User: The target is a rhodanese-related sulfurtransferase from Rhodobacterales.

Target sequence: MLNFMMGRQATASRMSPQEAVTKSKNGEVIVVDVRDHNELMMTGKAEGAVHIPLSVLQMQVNPSSPDFHPALDTSKPIAVYCASGARSSMAAQVFQQHGFDEVHNIGGLGHWQMAGGNIERA

Starting nanobody, numbered sequentially along the chain: QVQLVESGGGLVQAGGSLRLSCAASGITFSDSVFAWYRQDPGKQRALVARILRGGSAYYDDSVKGRFTISRDNAKNTVHLQMNSLKPEDTAVYYCNAESARTYGRYWGQGTQVTVSS

Modelled complex:
């Protein structure tokens, strides 16, 4: 079993992109795209993903704030991706600071696609 | 049509308790995040408590340990149990709902809570 965890923080998080695709269909994980809007316009996003650009993530992940994003739920795992994985590593740390106990960096949109995940237009 | 109807407000002595209720209709209750806001005279609405779809609750620091938000998915109701009330808690209290699917935001008409010394 190959470990493609380059750029991962020192977490024990092990959800693969394939597992994220399966769990997303079942409503068992919340997939988050942290790329900029222009990137979604060019590629679409993972089917069912919540789009929260990294630049505004701090404002939208605090459940005690009026700016909290209503598609988030602290009782569910988060699977975050960006283009290649670097921004999603930073995003994972932001989620963990705000009461999300299980946060997985699943790399980039390409990893989602290669795992069989569908793409939807933004 | 989405409706949120608050009840349970009124006049209470400091140190007393009230229980607010919010009955929700026209919305998919299980897909919604609910909150209580309050508005002091001359001020903007401020978040008091939020309850997520999974039941996790979050509170403004001024009410932690005194107020409890809860949801009953079977009855489509949200509650705010308010204990150890202070005159500073005097406000109009609003039920708020936000759909996780559509991001529609909805408000009740508000219920007055008045805490006397």
């Amino acid at each position: 079993m190959l470990n493609f965890m380059m750029g991962r923080q020192a977490t024990a998080s092990r959800m693969s992109p394939q597992e994220a695709v399966t769990k997303s269909k079942n409503g068992e994980v919340i997939v988050v795209d942290v790329r900029d809007h222009n990137e979604l316009m060019m590629t679409g996003k993972a089917e069912g993903a919540v789009h929260i650009p990294l630049s505004v993530l701090q404002m939208q992940v605090n459940p005690s704030s009026p700016d909290f994003h209503p598609a988030l739920d602290t009782s569910k795992p988060i699977a975050v991706y960006c283009a290649s994985g670097a921004r999603s590593s930073m995003a994972a740390q932001v989620f963990q600071q705000h009461g999300f106990d299980e946060v997985h960096n699943i790399g980039g949109l390409g990893h989602w696609q290669m795992a069989g995940g569908n793409i939807e237009r933004a | 049509q989405v409706q949120l109807v608050e009840s349970g407000g009124g006049l209470v002595q400091a140190g007393g308790s009230l229980r607010l209720s919010c009955a929700a209709s026209g919305i998919t209750f299980s897909d919604s995040v609910f909150a209580w806001y309050r508005q002091d005279p001359g001020k903007q609405r401020a978040l008091v408590a939020r309850i997520l779809r999974g039941g996790s609750a979050y509170y403004d620091d001024s009410v932690k340990g005194r107020f409890t938000i809860s949801r009953d998915n079977a009855k489509n109701t949200v509650h705010l149990q308010m204990n150890s009330l202070k005159p500073e808690d005097t406000a109009v209290y609003y039920c708020n709902a936000e759909s996780a699917r559509t991001y529609g935001r909805y408000w009740g008409q508000g219920t007055q809570v008045t805490v006397s010394s």

Advisor: All structures and binding outcomes here are predicted from computer models, not measured.

User: If R105K goes into the binder, is the complex with the target more or less stable?

Advisor: More stable, by prediction. Position 105 lies in the binder's CDR3, and neither arginine nor lysine makes lasting contact with the target there. The positive charge is kept, and the contacts do not explain the gain. R105K becomes the working design.

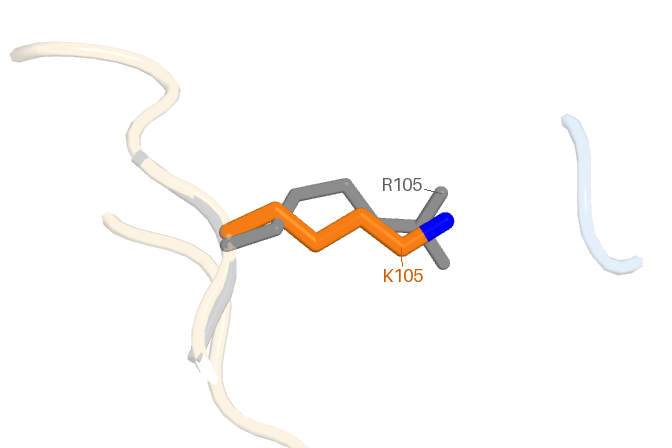
R105K, with no target residue near enough to draw; close-ups show the old side chain in gray, the new one in orange and target residues in blue. The close-ups each come from a single predicted structure, whose polar contacts are dashed; the description keeps to bonds found in a majority of the models.

User: Is the L52F mutant a stronger binder than the working design?

Advisor: No, it is predicted to be far weaker. The binder's L52, in CDR2, rests against target F68, D73 and T74. With phenylalanine there, the model finds no reliable binding position. A rigid ring may fit this spot less well than leucine does, so L52 stays.

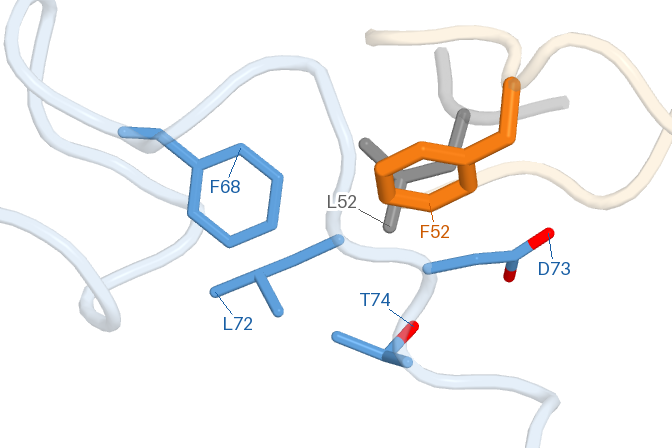
L52F beside target F68, L72, D73 and T74.

User: Assess whether L52I damages binding to the target.

Advisor: It does; predicted binding suffers badly, and again no dependable arrangement emerges. Isoleucine matches leucine in size and hydrophobicity but branches closer to the backbone. That suggests the surface formed by target F68, D73 and T74 is selective for shape, and hydrophobicity alone is not enough. The mutation is dropped.

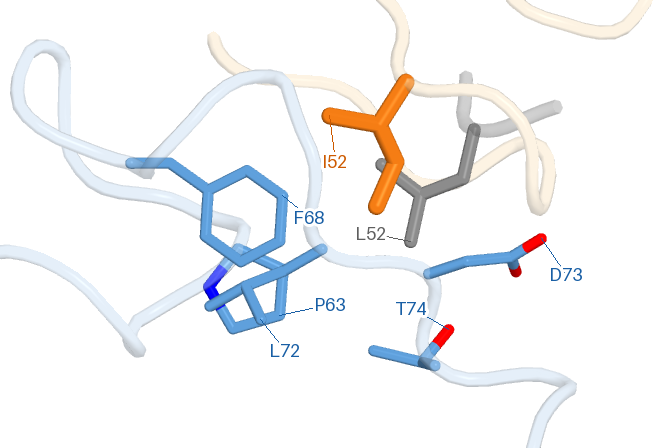
L52I with target P63, F68, L72, D73 and T74.

User: Could Y58K cost the binder some of its grip on the target?

Advisor: Yes, the modeled grip loosens sharply. The binder's Y58, also in CDR2, lies against target P63 and hydrogen-bonds to T74. The lysine mutant cannot be placed on the target with confidence. A flexible, charged chain probably substitutes poorly for a flat ring that suits proline and holds a hydroxyl in position. Y58 is kept.

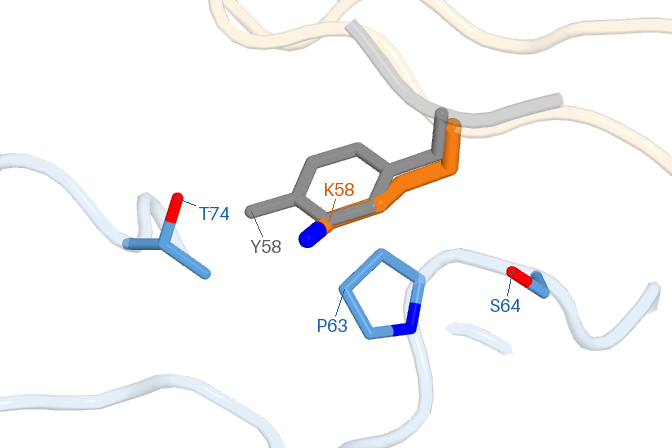
Y58K near target P63, S64 and T74.

User: Good or bad for binding: Y58M?

Advisor: Very bad, according to the prediction, which yields no trustworthy complex. Methionine is uncharged, so lysine's charge is unlikely to be the whole problem. Both replacements lack the ring that meets target P63 and the hydroxyl that reaches T74. The working design is unchanged.

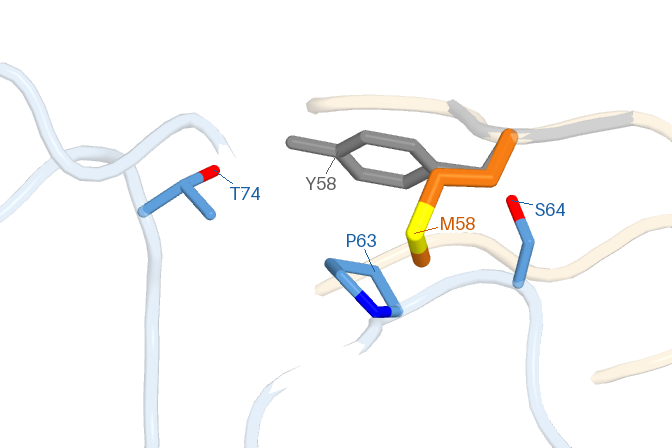
Y58M laid onto the earlier design's pose, with target P63, S64 and T74.

User: Would R50G make the complex more or less stable?

Advisor: Much less stable, as computed. The binder's R50, in CDR2, hydrogen-bonds to the backbone of target P63 and S65 and leans on F68. Arginine is well suited to reaching a loop's carbonyl oxygens. Glycine has no side chain to do this, which likely explains why no convincing binding mode remains. R50 stays.

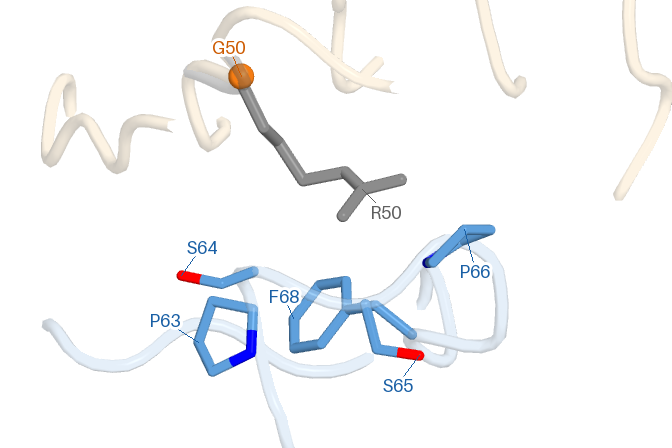
R50G superimposed on the earlier design's pose, with target P63, S64, S65, P66 and F68.

User: Does the S30D mutant bind more strongly than the working design?

Advisor: No, the two are predicted to be about equivalent. Position 30, in the binder's CDR1, has no persistent contact with the target as serine or aspartate. Elsewhere, framework residue L47 picks up a contact with target S65, without evident benefit. S30D is not carried forward.

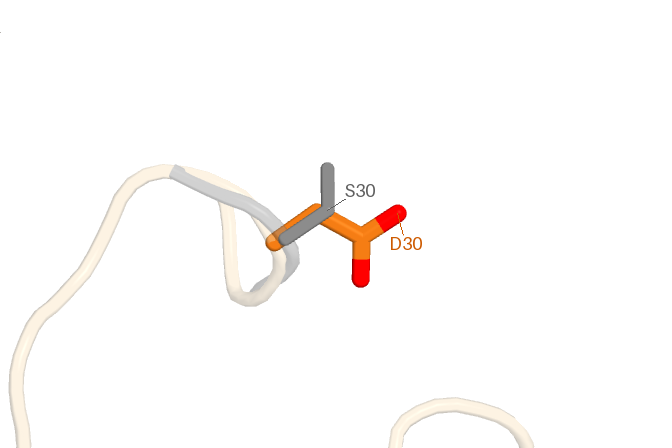
S30D, with no target residue close enough to be shown.

User: Assess whether G54S harms binding.

Advisor: It doesn't; predicted binding improves. The binder's G54, in CDR2, hydrogen-bonds to target D73 through its backbone. Serine keeps that bond and adds one from its side chain, a small hydroxyl being a natural partner for aspartate. This plausibly outweighs the accompanying loss of contact between binder L52 and target T74. G54S joins R105K in the working design.

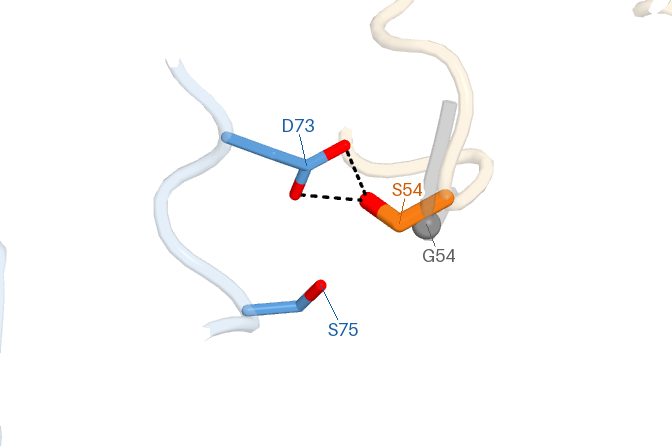
G54S next to target D73 and S75.

User: Could Y103E weaken the binder's hold?

Advisor: Yes, the predicted hold becomes far weaker. The binder's Y103, in CDR3, sits against target H69, and with glutamate the model settles on no credible complex. The likely reason is that a broad aromatic face covers histidine better than a narrow, charged side chain that prefers water. Y103 is retained.

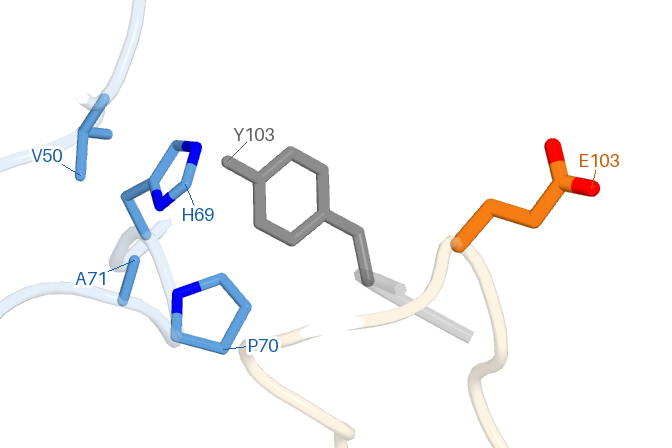
Y103E placed on the earlier design's pose, with target V50, H69, P70 and A71.

User: Good or bad for binding: R50W?

Advisor: Bad, in the model. The binder shifts to a different pose, where W50 touches target H37, P53 and V56 in place of arginine's partners P63, S65 and F68. Since both glycine and tryptophan fall short, the original site seems to need arginine's hydrogen bonding, which bulk does not replace. R50W is set aside.

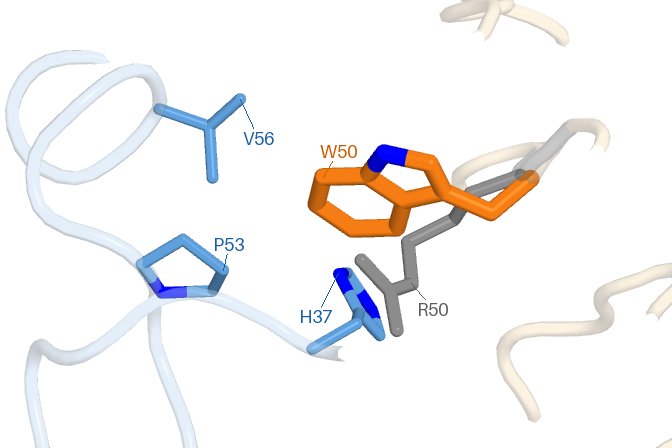
R50W with the old binder laid onto the new pose, showing target H37, P53 and V56.

User: If S32F/E98N/S99D goes into the binder, is the complex more or less stable?

Advisor: It is predicted to be more stable. Position 32, in CDR1, has no steady contact before or after. In CDR3, N98 lies against target P70 as E98 did, and D99 only grazes P70, like S99.

The new contacts appear at other binder residues: L52 regains target T74, the backbone of R53 hydrogen-bonds to D73, and Y103 extends onto P70. The loops may be seating better, but no single mutation can be credited. All three enter the working design.

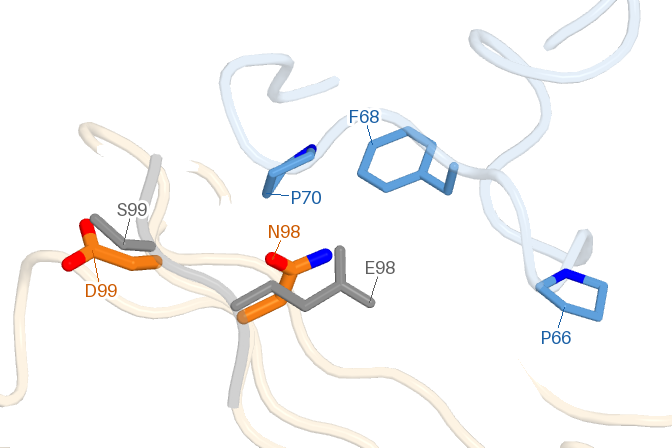
E98N and S99D with target P66, F68 and P70.

User: Is the L52N/R53L/N98K mutant a stronger binder than the working design?

Advisor: No, it is computed to be far weaker, with no reliable placement on the target. In the working design, L52 contacts target F68, D73 and T74, R53 hydrogen-bonds to the A71 backbone and, through its own backbone, to D73, and N98 meets P70. The mutant makes the first position polar, the second hydrophobic and the third charged. Losing leucine might suffice, given the earlier results, but the effects cannot be separated. None is kept.

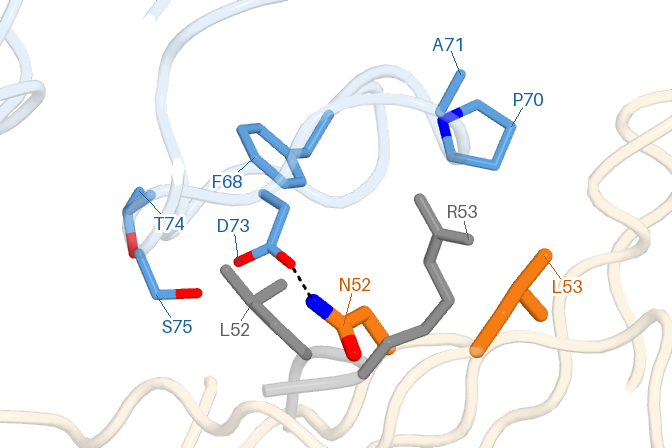
L52N and R53L among target F68, P70, A71, D73, T74 and S75.

User: Assess whether L52S/N98D/Y103N damages binding.

Advisor: It does; predicted binding suffers severely, and the model offers no dependable complex. Small polar residues replace the binder's leucine against target F68 and its tyrosine against H69 and P70, while a negative charge arrives beside P70. Lost nonpolar surface is a plausible cause, though the share of each mutation is unknown. The working design stands.

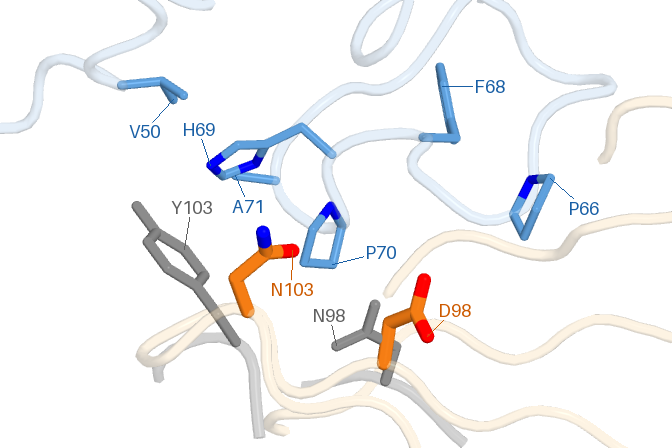
Y103N and N98D with target V50, P66, F68, H69, P70 and A71.

User: Could Y58R cost the binder some grip?

Advisor: Yes, the grip is expected to loosen. Arginine still lies against target P63, but tyrosine's hydrogen bond to T74 is gone, and binder L52 also loses contact with T74. Arginine can donate hydrogen bonds, yet apparently lacks the geometry for this one. Y58 stays.

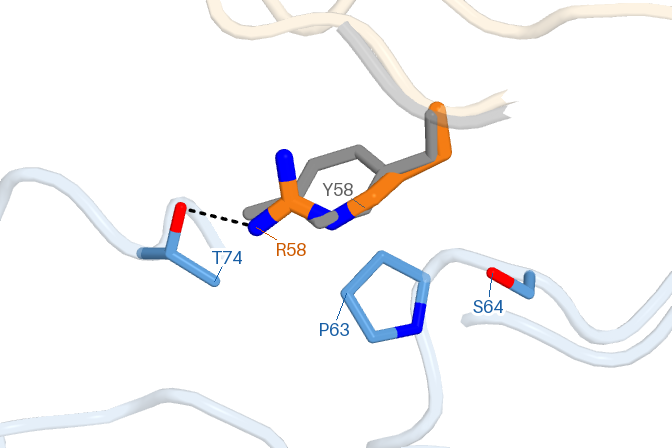
Y58R alongside target P63, S64 and T74.

User: Good or bad for binding: Y58M, this time in the current working design?

Advisor: Bad, by prediction, though less drastically than before. Methionine now keeps the contact with target P63 but cannot supply the bond to T74. The mutations adopted since may help the complex tolerate the change. As with arginine, touching P63 alone seems insufficient, and tyrosine is kept.

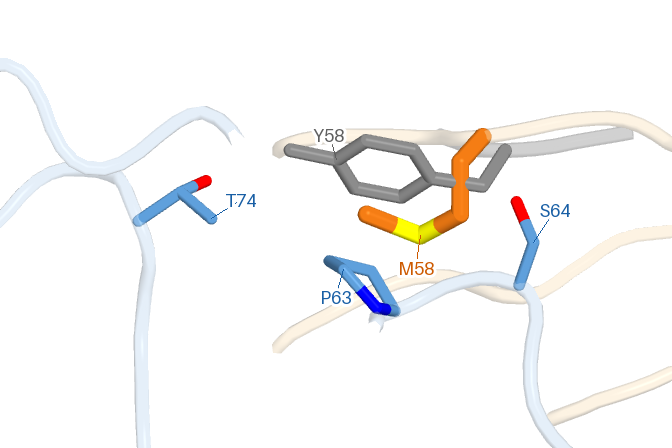
Y58M in the later design, with target P63, S64 and T74.

User: Would L52Y/S56T/Y59D leave the complex more or less stable?

Advisor: Far less stable, as modeled. Y52 keeps leucine's contacts with target F68, D73 and T74 and adds hydrogen bonds to the side chain and backbone of T74. T56 rests on target S75, whereas S56 only brushed T74, and D59 loses Y59's faint contact with S64. Binder Y37 and K105 also reach target P66, the latter by a hydrogen bond to its backbone.

However, binder V33 loses target P70, and the backbones of R53 and S54 lose their bonds to D73. The new contacts may come at the expense of more valuable ones, though no one mutation can be blamed. The set is not adopted.

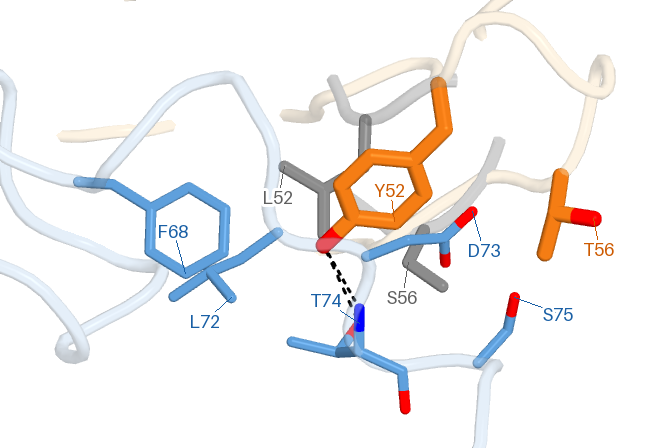
L52Y and S56T with target F68, L72, D73, T74 and S75.

User: Which design is best overall?

Advisor: The one carrying S32F/G54S/E98N/S99D/R105K. It is predicted to bind far better than the starting nanobody, and its interface is modeled with confidence.

Final sequence: QVQLVESGGGLVQAGGSLRLSCAASGITFSDFVFAWYRQDPGKQRALVARILRSGSAYYDDSVKGRFTISRDNAKNTVHLQMNSLKPEDTAVYYCNANDARTYGKYWGQGTQVTVSS

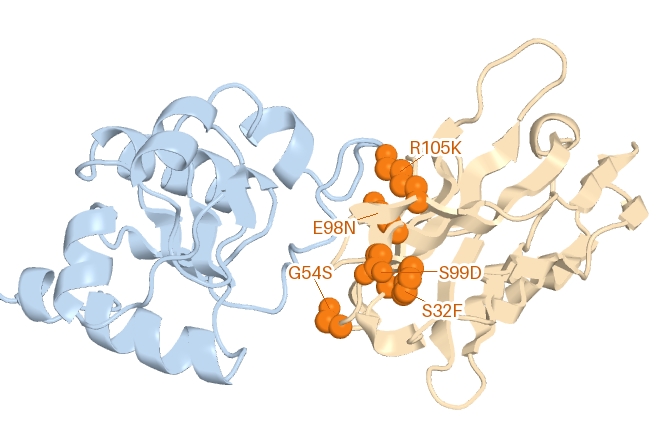
The whole final complex, with the target in pale blue, the binder in pale orange and side chains that differ from the start as orange spheres.

User: What does this target want from a binder?

Advisor: The predictions favor a close fit to the target loop from P63 to T74, made largely by CDR2. They favor arginine at binder position 50 to bond with the P63 and S65 backbone, leucine at 52 against F68, D73 and T74, and serine at 54 to bond with D73. At 58 they prefer tyrosine, which both covers P63 and bonds to T74. Binder R53 adds bonds to A71 and D73, and L47 rests on S64, though neither is varied alone.

Target H69 and P70 appear to suit an aromatic side chain at binder position 103, with V33 and N98 also meeting P70. K105 and the combined F32, N98 and D99 are favored too, for less clear reasons.

The predictions argue against replacing R50 or Y58, changing the shape of L52 even to isoleucine, putting an acidic residue at 103, or trading the backbone bonds to target D73 for new contacts elsewhere.